# Editing a nanobody against a Treponema glyoxylase

The target is a glyoxylase of beta-lactamase superfamily II from Treponema.

Target sequence: MKNILTGPFQVNTWIIPLAENKVLVVDPAACSYIRDTLKIVSYLTEASLEPAGFLLTHGHFDHITGTAVVKERWQNVKLVCHEDDCFMIGKNAASAQAAELSMMGLSGLGAALEGLPDADVCVKGGETLDSVLGGNMFSAAVNKALSQWKIIHTPGHSPGSVCYYNAAEKLLVSGDTVFYHSYGRTDLPGGSDAQIVKSLSMLAKTLPPDTLVYPGHDYFGFALGDNF

Starting nanobody, numbered sequentially along the chain: QVQLVESGGGLVQAGGSLRLSCGASGTTENLKKMGWYRQASGKQRELVASITIEGTTNYADSVKGRFTISRDNAKNTVYLQMNSLKPEDTAVYYCKAEQNLGYRVPIYWGQGTQVTVSS

Predicted structure:
Amino acid sequence: MKNILTGPFQVNTWIIPLAENKVLVVDPAACSYIRDTLKIVSYLTEASLEPAGFLLTHGHFDHITGTAVVKERWQNVKLVCHEDDCFMIGKNAASAQAAELSMMGLSGLGAALEGLPDADVCVKGGETLDSVLGGNMFSAAVNKALSQWKIIHTPGHSPGSVCYYNAAEKLLVSGDTVFYHSYGRTDLPGGSDAQIVKSLSMLAKTLPPDTLVYPGHDYFGFALGDNF
Amino acid sequence: QVQLVESGGGLVQAGGSLRLSCGASGTTENLKKMGWYRQASGKQRELVASITIEGTTNYADSVKGRFTISRDNAKNTVYLQMNSLKPEDTAVYYCKAEQNLGYRVPIYWGQGTQVTVSS
């Protein structure tokens, strides 16, 4: 897994290797506001890597600001978001998130949310990535690698927060649900303390404690079991 | 950073009472939730009681009606009044705090205080 810091809040954009030169790109946040618009595109192009999917962990503004540039470059690659967050991304992102930006004193970021693409697929949780992204356009090896990734609905930080989980590799891409010795705030619109408690409990009870966590911000690669 | 220090543990006979205290120090702004967990020997740590900065409480079923959680927001201190104690209440009791720091909510634990209830 490759970490690229992008966007105004230095999101951990994850580049997940599949088979061959295919990768997943999680939370593409590079944007004009911080002048890093081409950071993801340049990295992939220079490394001769091709995206097989653009994955959102959730729809909050700081994780989505780079979706237009990556979709412009790779028009046939699907953008994936959980159905409960699809309302806050895409064409309506600036209006849907204006209240959060105002609460945080960040109304100047509104322009970076204009002209963003809608999700190509709105998922429910429980899918494997081959069922969402896979097909005849990819080799059997790429489709096999996609099948090892599962979408886990983990609401609380946002209503459509998800984690991407690979059981074979014991990897959890947690977005803003699980951080090192902390969890994502629940006081923004659509957040819920009751839901985050249930989501964190479910992850702790169902995933191996040696699962390595790769969050949307800050420190990563820590074990799930000793985190809380 | 926040440091939590528990006190008030000890040995008590069944039917007795103890009052636990947990004081928070350091950068203690926005402690949105504080609470008590316990861990008996050989068992998993479990919630006993929690209380939000607004005063909303949550109790484990095994302690409802016997234990009362309260909080002094000015002192950043949480209390657990434990009445009608039973031998099965014997455990190390840990204080937990959750702090709202913008995009994330850090979690802090105390070192624990032993409660032993003799029959």

All structures and binding effects here are computed predictions, not measurements.

## Y103P and V105P

Does the mutant with Y103P and V105P bind the target more tightly than the starting design? No; predicted binding is far weaker.

In the binder's CDR3 loop, Y103 and V105 form backbone-to-backbone hydrogen bonds with target R185 and Y183, respectively. The mutant cannot be placed reliably on the target. Proline has no amide hydrogen and restricts backbone shape, so either edit could spoil this pairing. The starting design remains the current lead.

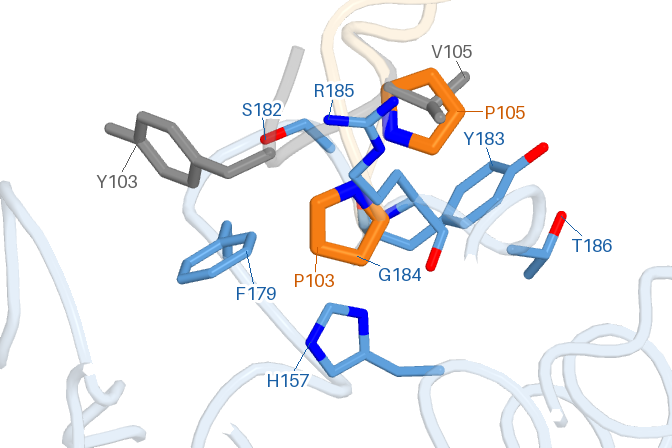
Y103P and V105P laid onto the earlier pose near target F179, Y183 and R185, with old side chains gray, new ones orange and target residues blue. Throughout, dashed lines are the polar contacts of just the one model drawn; the text counts only contacts that most of the models share.

## Y103F and R104K

Do Y103F and R104K give the target a stronger partner than the current lead? Yes, a stronger one is predicted, and both edits carry forward.

Without the hydroxyl, binder F103 loses a hydrogen bond to target D218, but still rests against F179 and H217 and pairs with the R185 backbone. Binder K104, like arginine, touches target F179 and forms a salt bridge with D218. Elsewhere, binder N100 loses its hydrogen bond to target D187. Both lost bonds appear dispensable, though the contacts do not explain the gain.

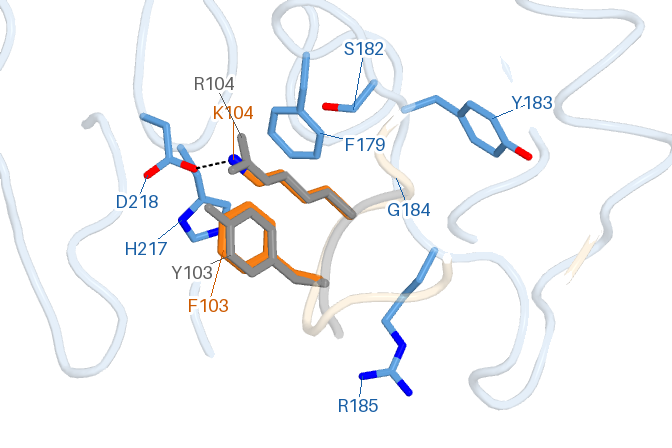
Y103F and R104K beside target F179, R185, H217 and D218.

## F103L and V105T

Do F103L and V105T disrupt the binder's association with the target? Yes, modelled association is severely disrupted.

Leucine removes the ring that lay against target F179 and H217, while threonine puts a hydroxyl where valine met target Y183. No dependable bound arrangement emerges. Poorer nonpolar packing at either position could be responsible.

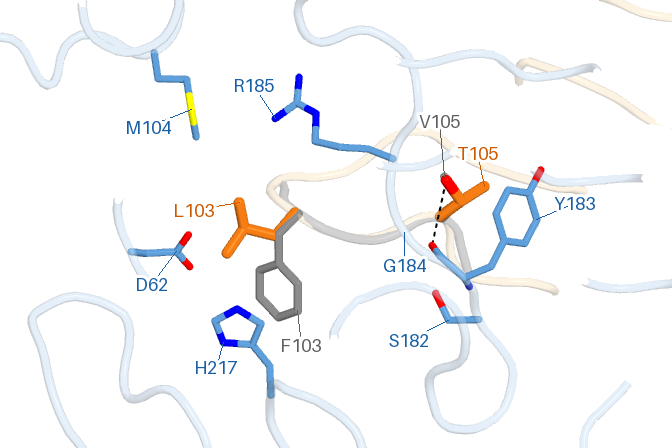
F103L and V105T near target Y183, R185 and H217.

## G102P and I107T

After G102P and I107T, does the binder attach better than before? No, it is predicted to attach far less well.

In the current lead, the G102 backbone hydrogen-bonds to target R185, and I107 pairs with the target's H181 backbone while touching Y183 and F228. The mutant's placement is uncertain. Proline may forbid a bend that glycine allows, and threonine offers the aromatic rings less nonpolar surface.

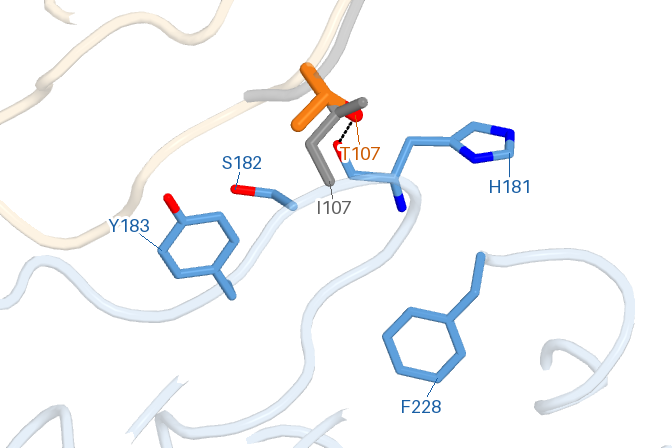
I107T with target H181, Y183 and F228.

## N100L

Does N100L weaken or strengthen binding? It greatly strengthens predicted binding and joins the current lead.

Binder N100 only grazes target D187, whereas L100 settles against target R185. Arginine has a hydrocarbon stem and a flat charged group, both of which can support a nonpolar neighbor. Trading an underused polar group for this packing probably accounts for the gain.

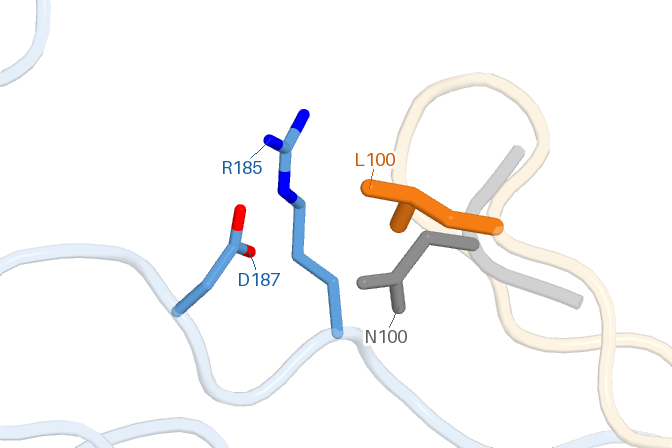
N100L beside target R185 and D187.

## K33Y and P106K

Does binding rise after K33Y and P106K? No, computed binding falls sharply.

In the current lead, K33 in CDR1 forms a salt bridge with target D193, and P106 leans on target S182. The mutant finds no convincing position. Tyrosine removes the complementary charge, and replacing proline may loosen CDR3, but their effects cannot be separated.

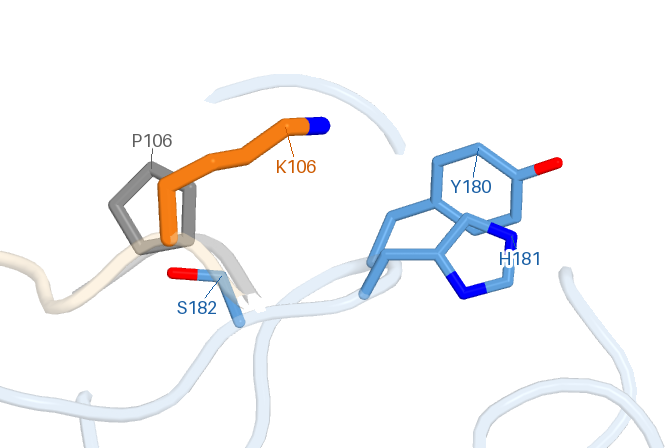
P106K near target Y180, H181 and S182.

## E98K and L100F

Does the mutant with E98K and L100F bind more tightly than the current lead? No; binding is predicted to be much weaker.

Binder E98 touches and hydrogen-bonds to target Y183, though it lies near the similarly charged D193. Lysine might ease that repulsion, but its side chain cannot accept a hydrogen bond. Phenylalanine may also fit target R185 less well than leucine. Without a trustworthy complex, both explanations remain open.

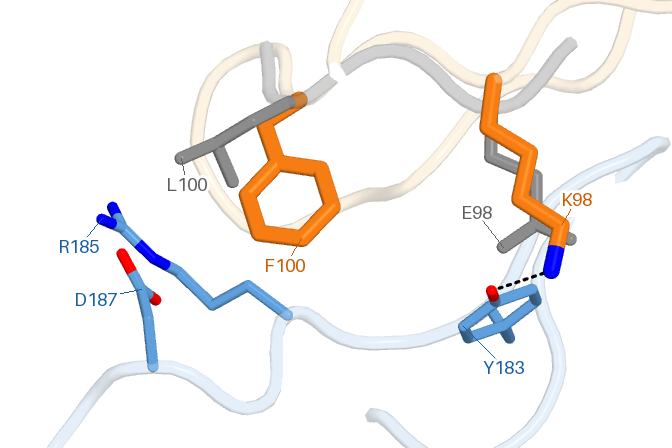
E98K and L100F with target Y183, R185 and D187.

## E98Q and V105L

Do E98Q and V105L give the target a stronger partner? No, the prediction is for a far weaker one.

Both original residues contact target Y183, and binder V105 now touches target R185 too. The mutant's contacts cannot be assigned reliably. Neutral glutamine may make a poorer hydrogen bond than glutamate, or the longer leucine may crowd a space suited to valine.

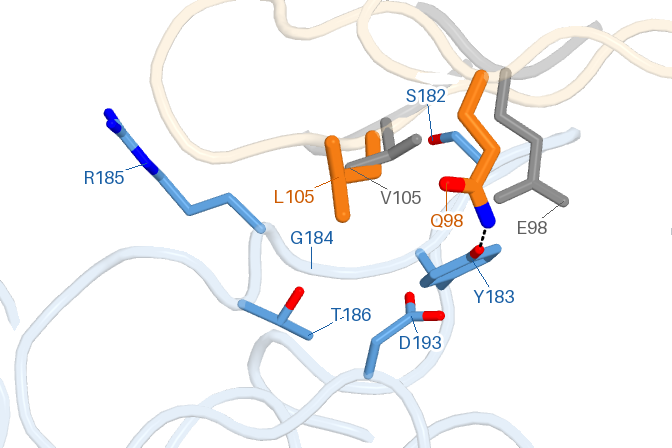
E98Q and V105L near target Y183, R185 and D193.

## L100G

Does L100G disrupt association with the target? Yes, predicted association is badly disrupted.

Glycine removes the side chain resting on target R185 and makes the loop more flexible, and no clear binding geometry remains. This single edit supports the inference that leucine's packing matters, beyond simply being rid of asparagine.

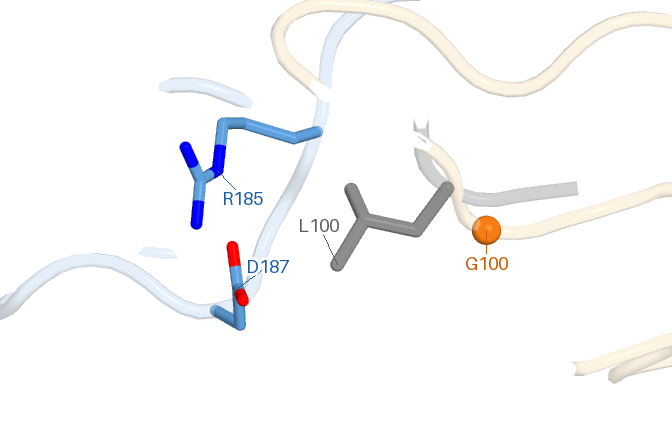
L100G beside target R185 and D187.

## G102L and K104R

After G102L and K104R, does the binder attach better? No, it is expected to attach much less well.

Binder L102 keeps the backbone hydrogen bond to target R185 and reaches target F9 and M104. Binder R104 retains the contacts with target F179 and D218. Elsewhere, binder K33 loses its salt bridge to target D193. That loss, strain from replacing glycine or the bulkier arginine may outweigh the added packing.

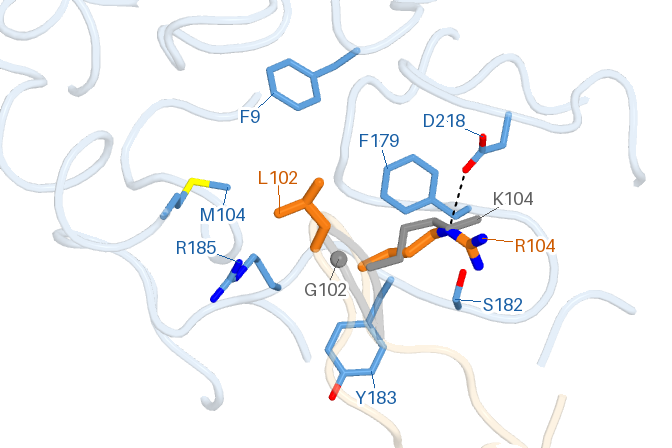
G102L and K104R among target F9, M104, F179, R185 and D218.

## K104R and I107V

Does binding rise after K104R and I107V? No, predicted binding falls steeply.

Binder R104 still meets target F179 and D218, and binder V107 still meets target H181, Y183 and F228. The unchanged partners leave the drop unexplained. Valine, one carbon smaller, may fill the space less well, but neither edit is tested alone.

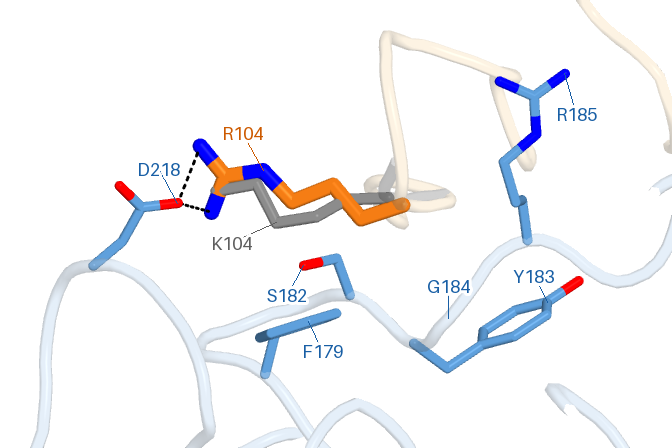
K104R near target F179 and D218.

## L100M and F103L

Does the mutant with L100M and F103L bind more tightly than the current lead? No; modelled binding is far weaker.

Binder M100 keeps contact with target R185 and adds D187. Binder L103 preserves its backbone bond to target R185 but leaves F179 and H217 for F9. Both mutants containing F103L fare badly, suggesting a preference for an aromatic ring, although each carries another edit.

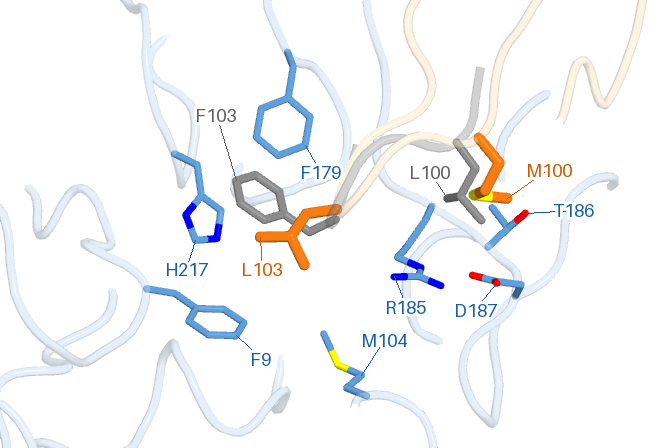
L100M and F103L with target F9, F179, R185, D187 and H217.

## T56S and L100Y

Do T56S and L100Y give the target a stronger partner? No, a weaker one is predicted.

Binder position 56, in CDR2, has no persistent target contact with either residue. Binder Y100 lies against target R185 and D187, and binder K32 gains a hydrogen bond to target Y183. These additions do not explain the decline. The large, polar-tipped ring may fit less comfortably than leucine, or T56S may act indirectly.

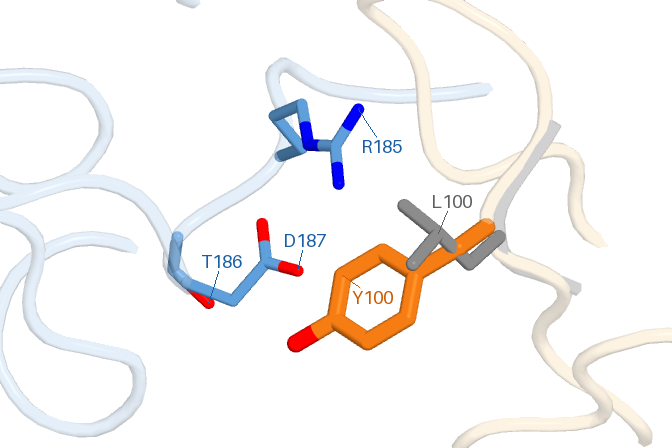
L100Y beside target R185, T186 and D187.

## E98I and I107V

Do E98I and I107V weaken or strengthen binding? They greatly weaken computed binding.

Isoleucine cannot reproduce glutamate's side-chain hydrogen bond to target Y183, and valine trims the side chain touching target Y183 and F228. The mutant has no well-defined placement. Disturbing two neighbors of the same tyrosine may be costly, though either edit could dominate.

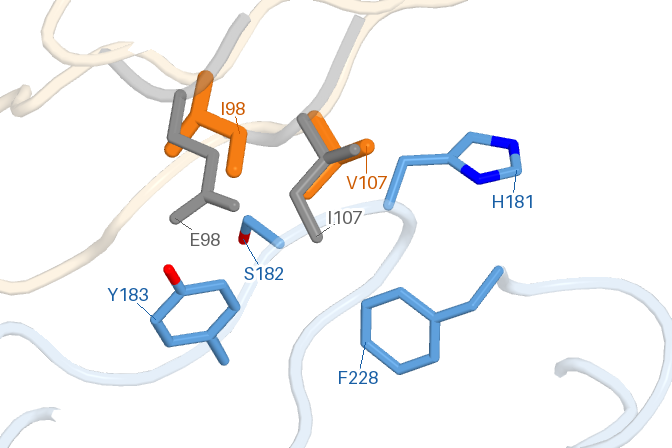
E98I and I107V near target H181, Y183 and F228.

## K33R

Does K33R disrupt association with the target? No, predicted association is essentially unaffected, and the current lead keeps K33.

Binder R33 preserves the salt bridge to target D193 and adds a hydrogen bond to target Y183. Either positive side chain seems adequate, and the extra bond brings no evident benefit.

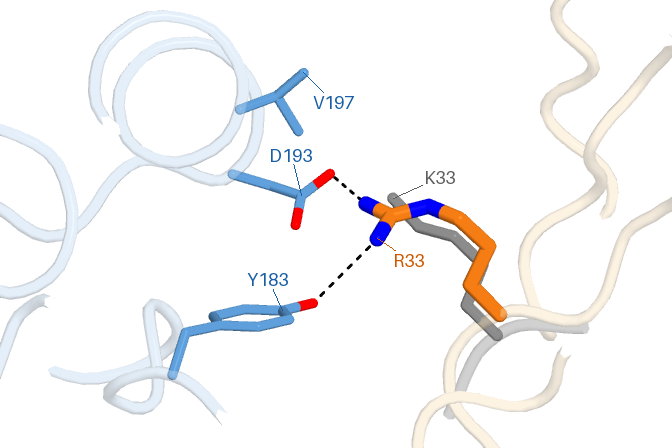
K33R with target Y183, D193 and V197.

## I53K and L101V

After I53K and L101V, does the binder attach better than before? Yes, it is predicted to attach better, and both edits are kept.

Neither binder position 53 in CDR2 nor 101 in CDR3 touches the target consistently, before or after. Direct contacts therefore cannot explain the improvement. An effect on loop shape or overall charge is possible.

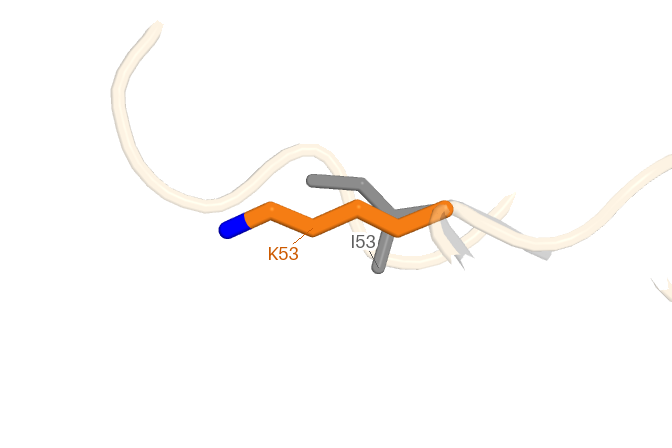
I53K, with no target residue close enough to be drawn.

## What this target wants from a binder

The best design overall carries I53K, N100L, L101V, Y103F and R104K. It is predicted to bind far better than the start, with a confidently modelled interface.

Final sequence: QVQLVESGGGLVQAGGSLRLSCGASGTTENLKKMGWYRQASGKQRELVASITKEGTTNYADSVKGRFTISRDNAKNTVYLQMNSLKPEDTAVYYCKAEQLVGFKVPIYWGQGTQVTVSS

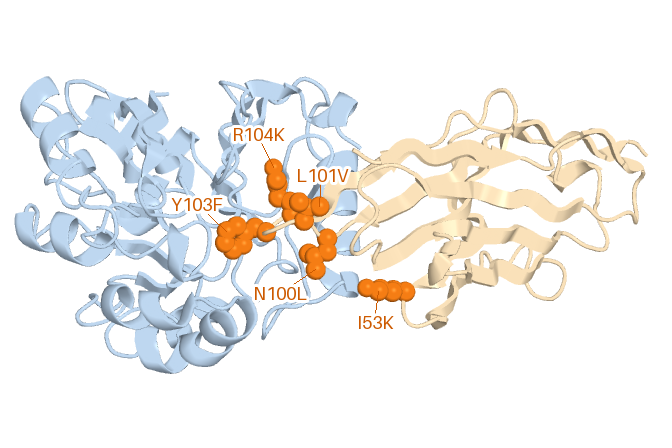
The whole final complex, with the target pale blue, the binder pale orange and side chains that differ from the start as orange spheres.

The predictions favor a CDR3 that runs alongside the target's short S182–G184 strand and its flanking residues. The backbones of binder F103, V105 and I107 pair with those of target R185, Y183 and H181, and the binder's G102 backbone also bonds to R185.

The clearest side-chain preference is leucine at binder position 100, against target R185. Evidence elsewhere comes mostly from paired edits. It favors an aromatic ring at 103 near target H217, lysine at 104 for target F179 and D218, and valine at 105 against target Y183 and R185. It also supports proline at 106 on target S182, isoleucine at 107 against target Y183 and F228, and glutamate at 98 to hydrogen-bond with target Y183. A positive CDR1 residue suits target D193, a role filled by K33 in intermediate designs and K32 in the final one.

The predictions argue against new prolines where the backbone bonds to the target, glycine at 100, replacing E98, and making the packing residues smaller or more polar. Extra contacts alone do not ensure better predicted binding.